The target was the flagellar secretion chaperone FliS from an unclassified member of candidate division Zixibacteria.

FliS sequence: MMNNNVKKYEAVDTLGRTSVELVVKVYDGAIASLKQAAGAYQKGQTKEGYDSIEKAKKFVVHLYTTLDEDKGQDIARRLSQLYAYVIEKLNIVQATKDLSLIDDSITVLSNVREGWDQLAGQIKHTTAKTENEPHQEKPVRGVSFSI

Starting antibody Fv, numbered sequentially along each chain: VH: EVQLVQSGAEVKKPGASVKVSCKASGYTFGIHNMYWVRQAPGQGLEWIGEIFPLLLKTNFNEKFKSRATLTVDTSTSTAYLELSSLRSEDTAVYYCARRFLSYYWGQGTLVTVSS VL: DIQMTQSPSSLSASVGDRVTITCKASQNVVFSLAWFQQKPGKAPKGLIRSGSTLESGVPSRFSGSGSGTDFTLTISSLQPEDFATYYCQQGVNKPKTFGQGTKVEIK

Co-folded model of the target and the binder:
Amino acid sequence: MMNNNVKKYEAVDTLGRTSVELVVKVYDGAIASLKQAAGAYQKGQTKEGYDSIEKAKKFVVHLYTTLDEDKGQDIARRLSQLYAYVIEKLNIVQATKDLSLIDDSITVLSNVREGWDQLAGQIKHTTAKTENEPHQEKPVRGVSFSI
Amino acid sequence: EVQLVQSGAEVKKPGASVKVSCKASGYTFGIHNMYWVRQAPGQGLEWIGEIFPLLLKTNFNEKFKSRATLTVDTSTSTAYLELSSLRSEDTAVYYCARRFLSYYWGQGTLVTVSS
Amino acid sequence: DIQMTQSPSSLSASVGDRVTITCKASQNVVFSLAWFQQKPGKAPKGLIRSGSTLESGVPSRFSGSGSGTDFTLTISSLQPEDFATYYCQQGVNKPKTFGQGTKVEIK
């Protein structure tokens, strides 16, 4: 049974050498581009919508190509599947203007972004404890993903 | 095809805990949020919380946060809701639901809390 | 928390009638609004997602409209299988609140 520290480092290993803070910024870029696309399509601005989706796809492709699948193991494979799925849905948006797929893509990326943000806070508190900071953070409860 | 199959009905005494399972099939488990919703007899739908299985991120209705636990077992594609310190007003049908593009609902699990 | 208020709480209608149900959010939910149908003893069934997108297999007599705070579910010609309770749900903020429901009954 893996303990919480091992799970945290397995998740961070999916990023390779990229900091969690930089990855969160890339998520924010993708999400902002998707919100811009939704607004453009609602106004009938098809070209602006299409271009905003292209920008969002570039952020997601960046996340995909920077995954360290060798170090990240199962989490990296699942993130790869998630990014491929998001790119597929965004291609359909460009063909159909289906705003529900934009809404869904924002939700999925936000869930992952929130998860990274939480993990970054847990790692900072672990490091602070090593430097004699007594603060203790209560992580979200759940089963180990290896179970 | 997407299916969510829940565990069977439960009868519990006040103060006990219950754990409801929801086994998913027909899609890639782990990248979709699983919602938990309940419905007391003759009442409307009440959102309990959600879990994002990939990173184990949970969100709760504040009403349930101190008593509810959401977990997953990715090897069996199963989500769990555990509700502790049960009271008679917790008597309800408990549903799991997947929210990703379309909504898919489990068949429901009746939990009866009585002395 | 975002409150979702449905109107009416119940209505009686005949087969063939046009039925309109409204859902009002206490805050802007953009277009993140779903509609569900529930028959007695059954799990809810998705009808509409994202305000107006019809779920697969849902008859075309169902339609959803609106954005922001005001949303409408319309059944253009009521059928016998449509007598049920209908719920809206917002997907923007946690908790993901439901409306109180609208029961559609035989007149």

All structures and outcomes described here were predicted by computation, and none was measured in an assay.

The first candidate made VH L56R/N59M in the starting design, which served as the initial baseline. VH Leu56 had no consistent contact with FliS, and VH Asn59 only grazed FliS Glu114. The modelled interaction got weaker, and the pair was dropped. The complex could not be placed reliably, so the cause remained unclear.

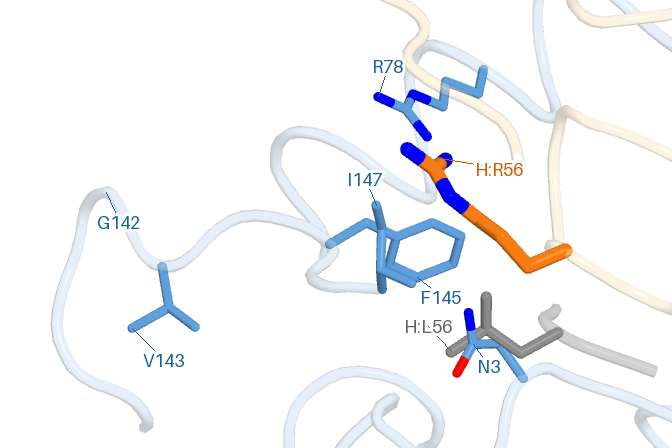
VH L56R is shown with FliS Asn3, Arg78, Phe145 and Ile147, with the old side chain in gray, the new one in orange and target residues in blue. The close-ups each come from a single predicted structure, whose polar contacts are dashed; the text goes by what most predictions agree on, which may be fewer bonds.

VH I31Q/L54E replaced two hydrophobic residues: Ile31, which rested on FliS Leu82, and Leu54, which lay against FliS Arg78 and Leu79. The pair was expected to reduce affinity greatly and was not kept. No dependable pose emerged. Polar side chains probably suited this leucine-bearing surface poorly, although neither substitution was tested alone.

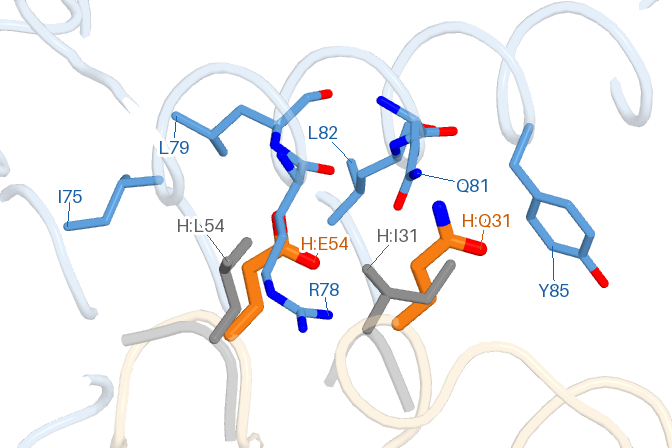
VH I31Q/L54E is laid onto the earlier design's pose, beside FliS Ile75, Arg78, Leu79 and Leu82.

VL T53A shortened a CDR-L2 threonine that lightly touched FliS Asp98 and Ser100. The modelled interaction got stronger, and this candidate became the baseline. Ala53 only brushed FliS Ser100, but the Fv shifted. VH Arg99 and VL Arg49 formed salt bridges with FliS Asp104, and VH Asn59 hydrogen-bonded to FliS Glu114, while VH Phe29 lost its backbone hydrogen bond to FliS Arg78. The gain probably came from this repositioning more than from the alanine's own contact.

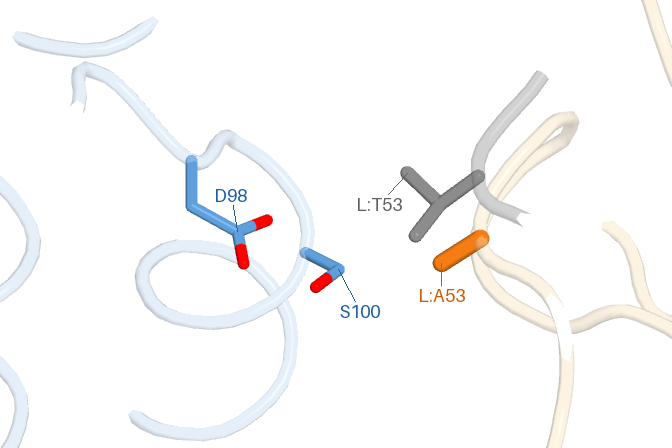
VL T53A is shown with FliS Asp98 and Ser100.

The next candidate combined VH N59Y with VL F31H. VH Asn59 had hydrogen-bonded to FliS Glu114, and VL Phe31 had covered FliS Ala38, Leu99 and Asp103. A much weaker modelled interaction left the baseline unchanged. The new contacts could not be assigned with confidence; losing either the hydrogen bond or the hydrophobic ring might have been responsible.

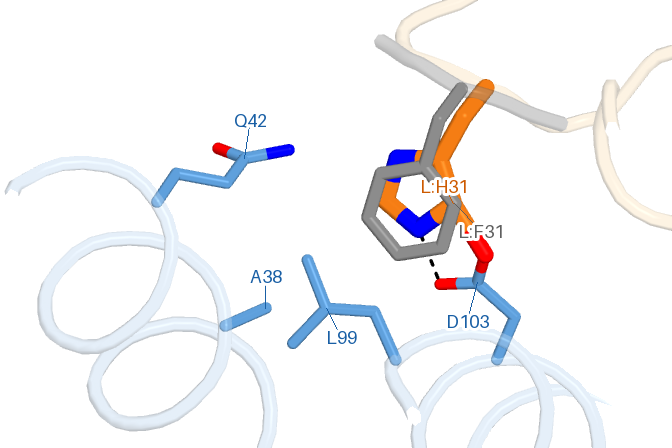
VL F31H is shown with FliS Ala38, Gln42, Leu99 and Asp103.

In VH L56P/L101T, the first leucine had just reached FliS Gln118 and the second had leaned on FliS Tyr85. Predicted affinity fell sharply, and both leucines were retained. Pro56 made no lasting contact, while Thr101 met FliS Lys89 and FliS Leu101 and made a backbone hydrogen bond to FliS Asp104. In the shifted pose, VH Leu54 and Leu55 lost FliS Leu79 and Trp116, respectively, suggesting that disturbed hydrophobic packing outweighed the new contacts.

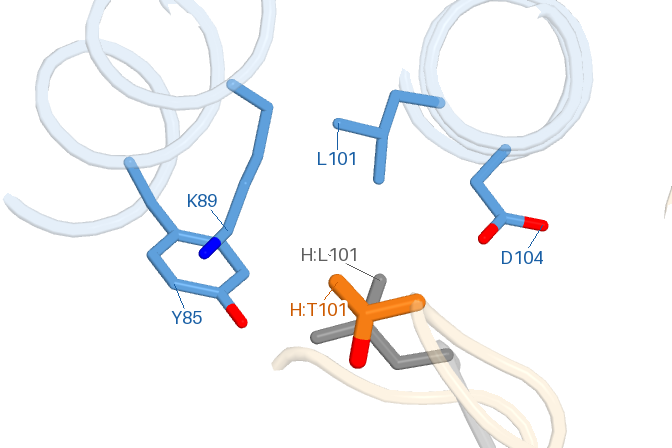
VH L101T is shown with FliS Tyr85, Lys89, Leu101 and Asp104.

VH K57R and VL K94R were tried together. VH Lys57 had lain along FliS Glu114, Gly115 and Gln118, and VL Lys94 had formed a salt bridge with that glutamate. The modelled interaction weakened, so the lysines stayed. Both arginines paired with FliS Glu114, and VH Arg57 hydrogen-bonded to FliS Gln118. However, the Fv moved, separating VH Asn59 from FliS Glu114 and VH Arg99 from FliS Asp104. The bulkier cations may have been accommodated at the expense of those bonds.

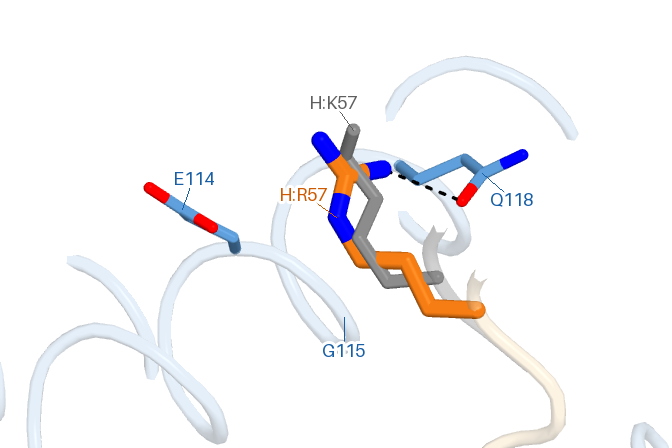
VH K57R is shown with FliS Glu114, Gly115 and Gln118.

VH R99T replaced the CDR-H3 arginine that formed salt bridges with FliS Asp103 and Asp104. This substitution was expected to reduce affinity substantially and was discarded. Thr99 had no stable contact with FliS, and the altered pose also cost contacts at VH Lys57 and Asn59. A short, neutral side chain apparently could not substitute for a long cation at this acidic patch.

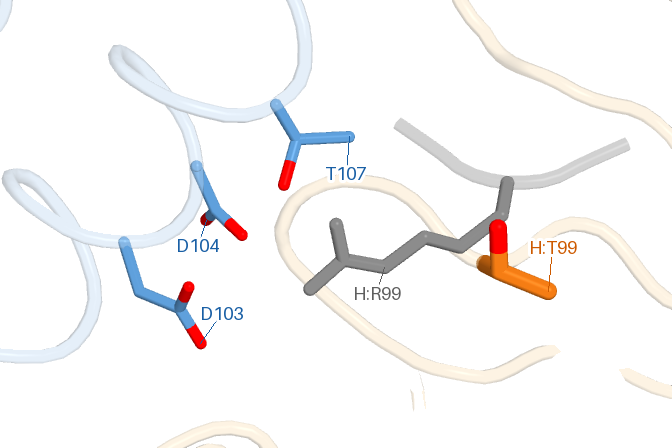
VH R99T is shown with FliS Asp103, Asp104 and Thr107.

VL S32G removed the side chain of a serine that hydrogen-bonded to FliS Asp103. The result was a weaker modelled interaction, and the baseline held. Gly32 scarcely reached the aspartate. Although the pose changed and VH Lys57 gained a salt bridge with FliS Glu114, this seemingly did not compensate for the missing hydrogen bond.

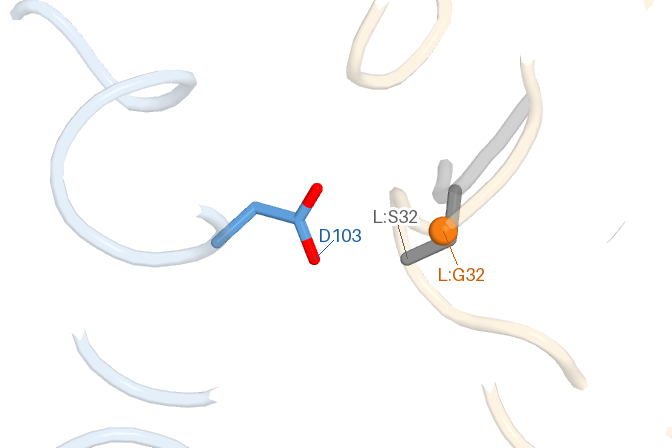
VL S32G is shown with FliS Asp103.

VH L54F put an aromatic ring where leucine nestled against FliS Ile75, Arg78 and Leu79. The modelled interaction became far weaker, and leucine was kept. Phe54 touched the same residues, but the Fv shifted, with VH Leu55 losing FliS Trp116 and VH Lys57 losing FliS Gly115. The ring was probably too bulky to fit without displacing the rest of CDR-H2.

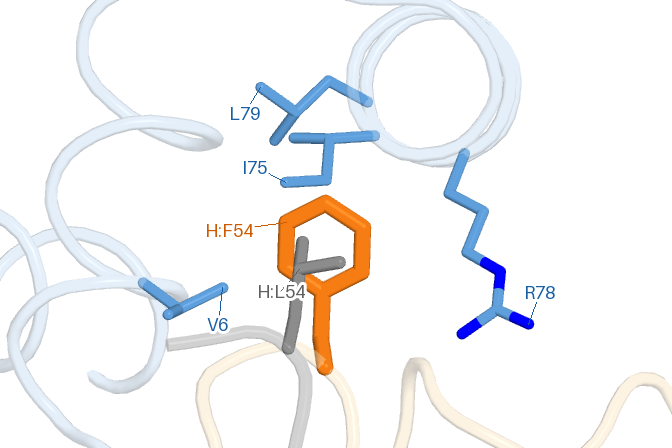
VH L54F is shown with FliS Val6, Ile75, Arg78 and Leu79.

Another candidate paired VH L54D with VL S50L. VH Leu54 had occupied the FliS Ile75, Arg78 and Leu79 patch, while VL Ser50 had contacted FliS Ser100 and hydrogen-bonded to FliS Asp103. A large drop in predicted affinity ruled the pair out. Without a reliable pose, the explanation was tentative: one substitution brought charge to a largely hydrophobic site, and the other took a hydroxyl from a polar one.

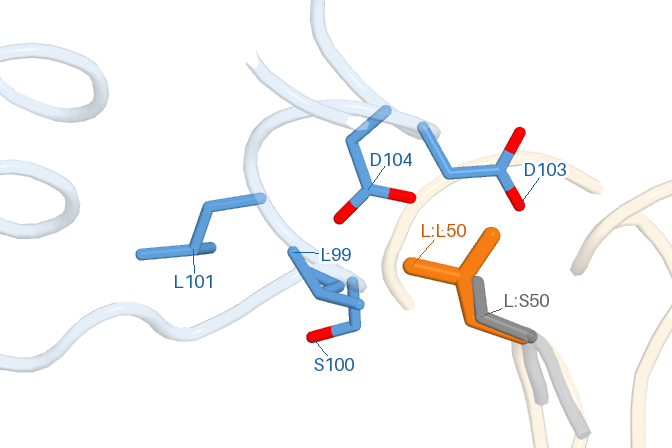
VL S50L is laid onto the earlier design's pose, near FliS Leu99, Ser100, Asp103 and Asp104.

VH L54F was then combined with VL S32Y, changing both the leucine against FliS Ile75, Arg78 and Leu79 and the serine bonded to FliS Asp103. The modelled interaction got much weaker, and neither was carried forward. The binding geometry was uncertain. Since VH L54F alone had already been very unfavorable, this candidate revealed little about the tyrosine.

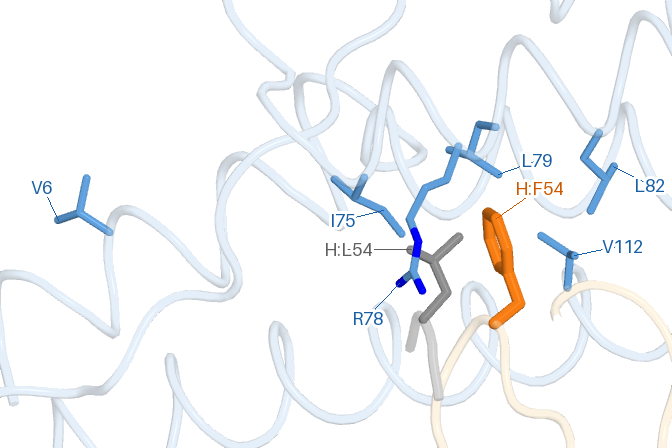
VH L54F is shown with FliS Ile75, Arg78, Leu79, Leu82 and Val112.

VL S32R/G51P changed the same serine, the hydrogen-bond partner of FliS Asp103, along with a glycine that had no regular target contact. The pair was expected to enhance affinity and became the baseline. In an adjusted pose, Arg32 formed a salt bridge with FliS Asp103, lay against FliS Ile106 and hydrogen-bonded to FliS Thr107. Its charge and reach offered a plausible explanation. Pro51 made no steady contact, but a contribution through loop shape could not be excluded.

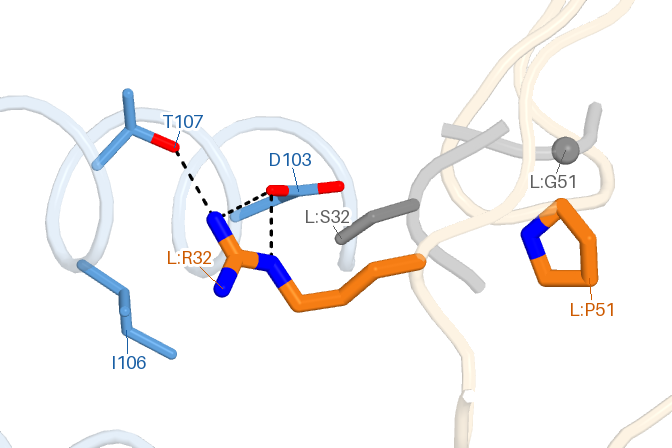
VL S32R/G51P is shown with FliS Asp103, Ile106 and Thr107.

VH F100P came together with VL A53S. VH Phe100 had rested on FliS Tyr85, and VL Ala53 had skimmed FliS Asp98 and Ser100. The modelled interaction strengthened, and both substitutions entered the baseline. VH Pro100 sat against FliS Asp104 and Val108, while VL Ser53 hydrogen-bonded to FliS Asp98. A compact, more rigid CDR-H3, the added hydrogen bond or both could have helped.

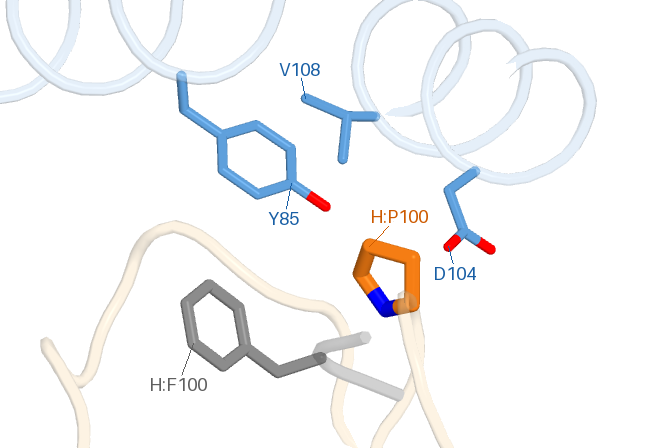
VH F100P is shown with FliS Tyr85, Asp104 and Val108, with the old binder laid onto the new pose.

VH L54M and VL V92N altered the leucine on FliS Ile75, Arg78 and Leu79 and a CDR-L3 valine with no persistent target contact. Predicted affinity was essentially unchanged, so the baseline stayed. VH Met54 kept FliS Arg78 and Leu79, VL Asn92 found no stable partner, and VL Phe31 picked up FliS Ile102. Flexible, hydrophobic methionine appeared to be a tolerable stand-in for leucine.

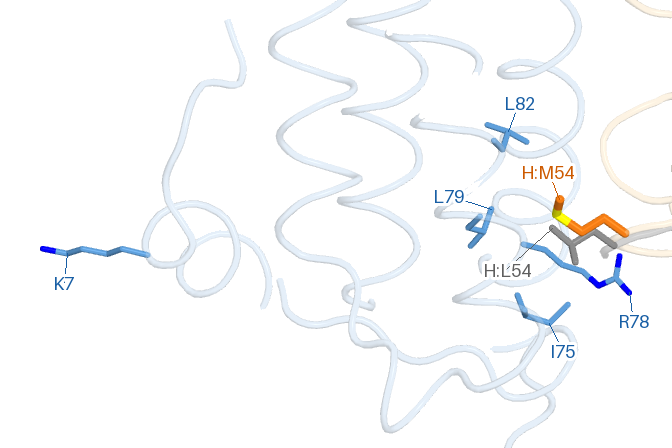
VH L54M is shown with FliS Lys7, Ile75, Arg78, Leu79 and Leu82.

VL F31I/S53G replaced the phenylalanine spanning FliS Ala38, Leu99, Asp103 and Ile106 and the serine bonded to FliS Asp98. These substitutions were expected to reduce affinity and were not adopted. Ile31 retained only FliS Asp103, and Gly53 merely grazed FliS Ser100. As the pose moved, VH Pro100 and VL Arg32 also lost some packing. Both the smaller hydrophobic footprint and the missing hydroxyl may have mattered.

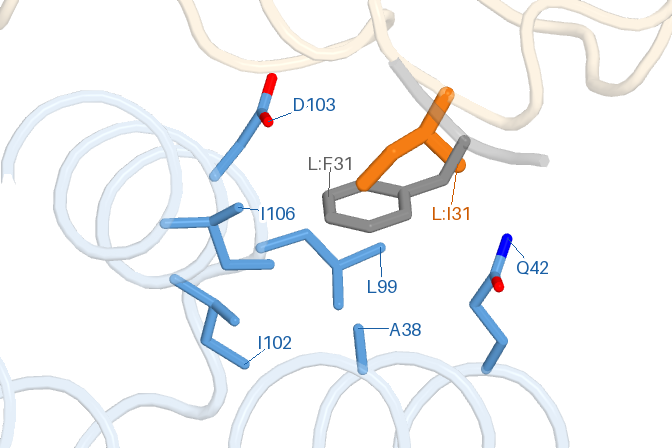
VL F31I is shown with FliS Ala38, Leu99, Asp103 and Ile106.

The best design overall carried VH F100P and VL S32R/G51P/T53S, with VL position 53 having passed through alanine. Its modelled interaction was far stronger than that of the starting design, and its interface was predicted with confidence.

Final sequence: VH: EVQLVQSGAEVKKPGASVKVSCKASGYTFGIHNMYWVRQAPGQGLEWIGEIFPLLLKTNFNEKFKSRATLTVDTSTSTAYLELSSLRSEDTAVYYCARRPLSYYWGQGTLVTVSS VL: DIQMTQSPSSLSASVGDRVTITCKASQNVVFRLAWFQQKPGKAPKGLIRSPSSLESGVPSRFSGSGSGTDFTLTISSLQPEDFATYYCQQGVNKPKTFGQGTKVEIK

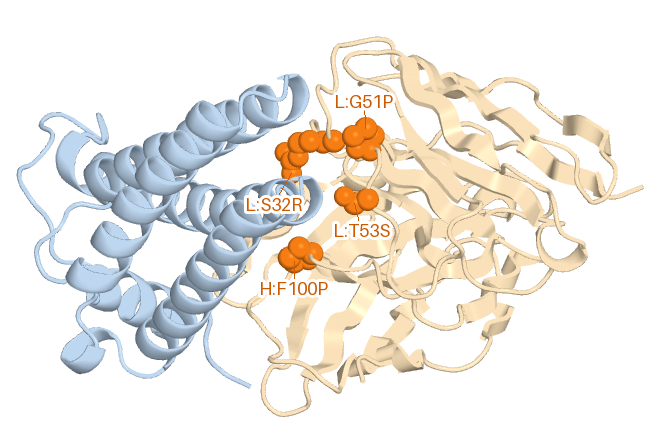
The whole final complex is shown with FliS in pale blue, the Fv in pale orange and the side chains that differ from the start as orange spheres.

Taken together, the predictions favored long cations and small hydrogen-bond donors facing FliS Asp98, Asp103 and Asp104. VH Arg99, VL Arg32 and VL Arg49 supplied the charge, and VL Ser50 and Ser53 supplied hydroxyls. Single substitutions supported this most directly at VH 99 and VL 32, where shortening the side chain was unfavorable. Around FliS Glu114, the preferred set was VH Lys57, VH Asn59 and VL Lys94.

The predictions also favored hydrophobic side chains of a fitting shape. VH 54 suited leucine, or apparently methionine, against FliS Arg78 and Leu79, with VH Leu55 reaching FliS Trp116. VL Phe31 covered the patch around FliS Leu99 and Ile106, while VH Pro100 and Leu101 sat by FliS Val108 and Tyr85, although the evidence at these three positions came only from paired substitutions. The changes to avoid were an aromatic ring or, probably, an acid at VH 54, the loss of partners for the FliS aspartates, and exchanging both lysines near FliS Glu114 for arginine.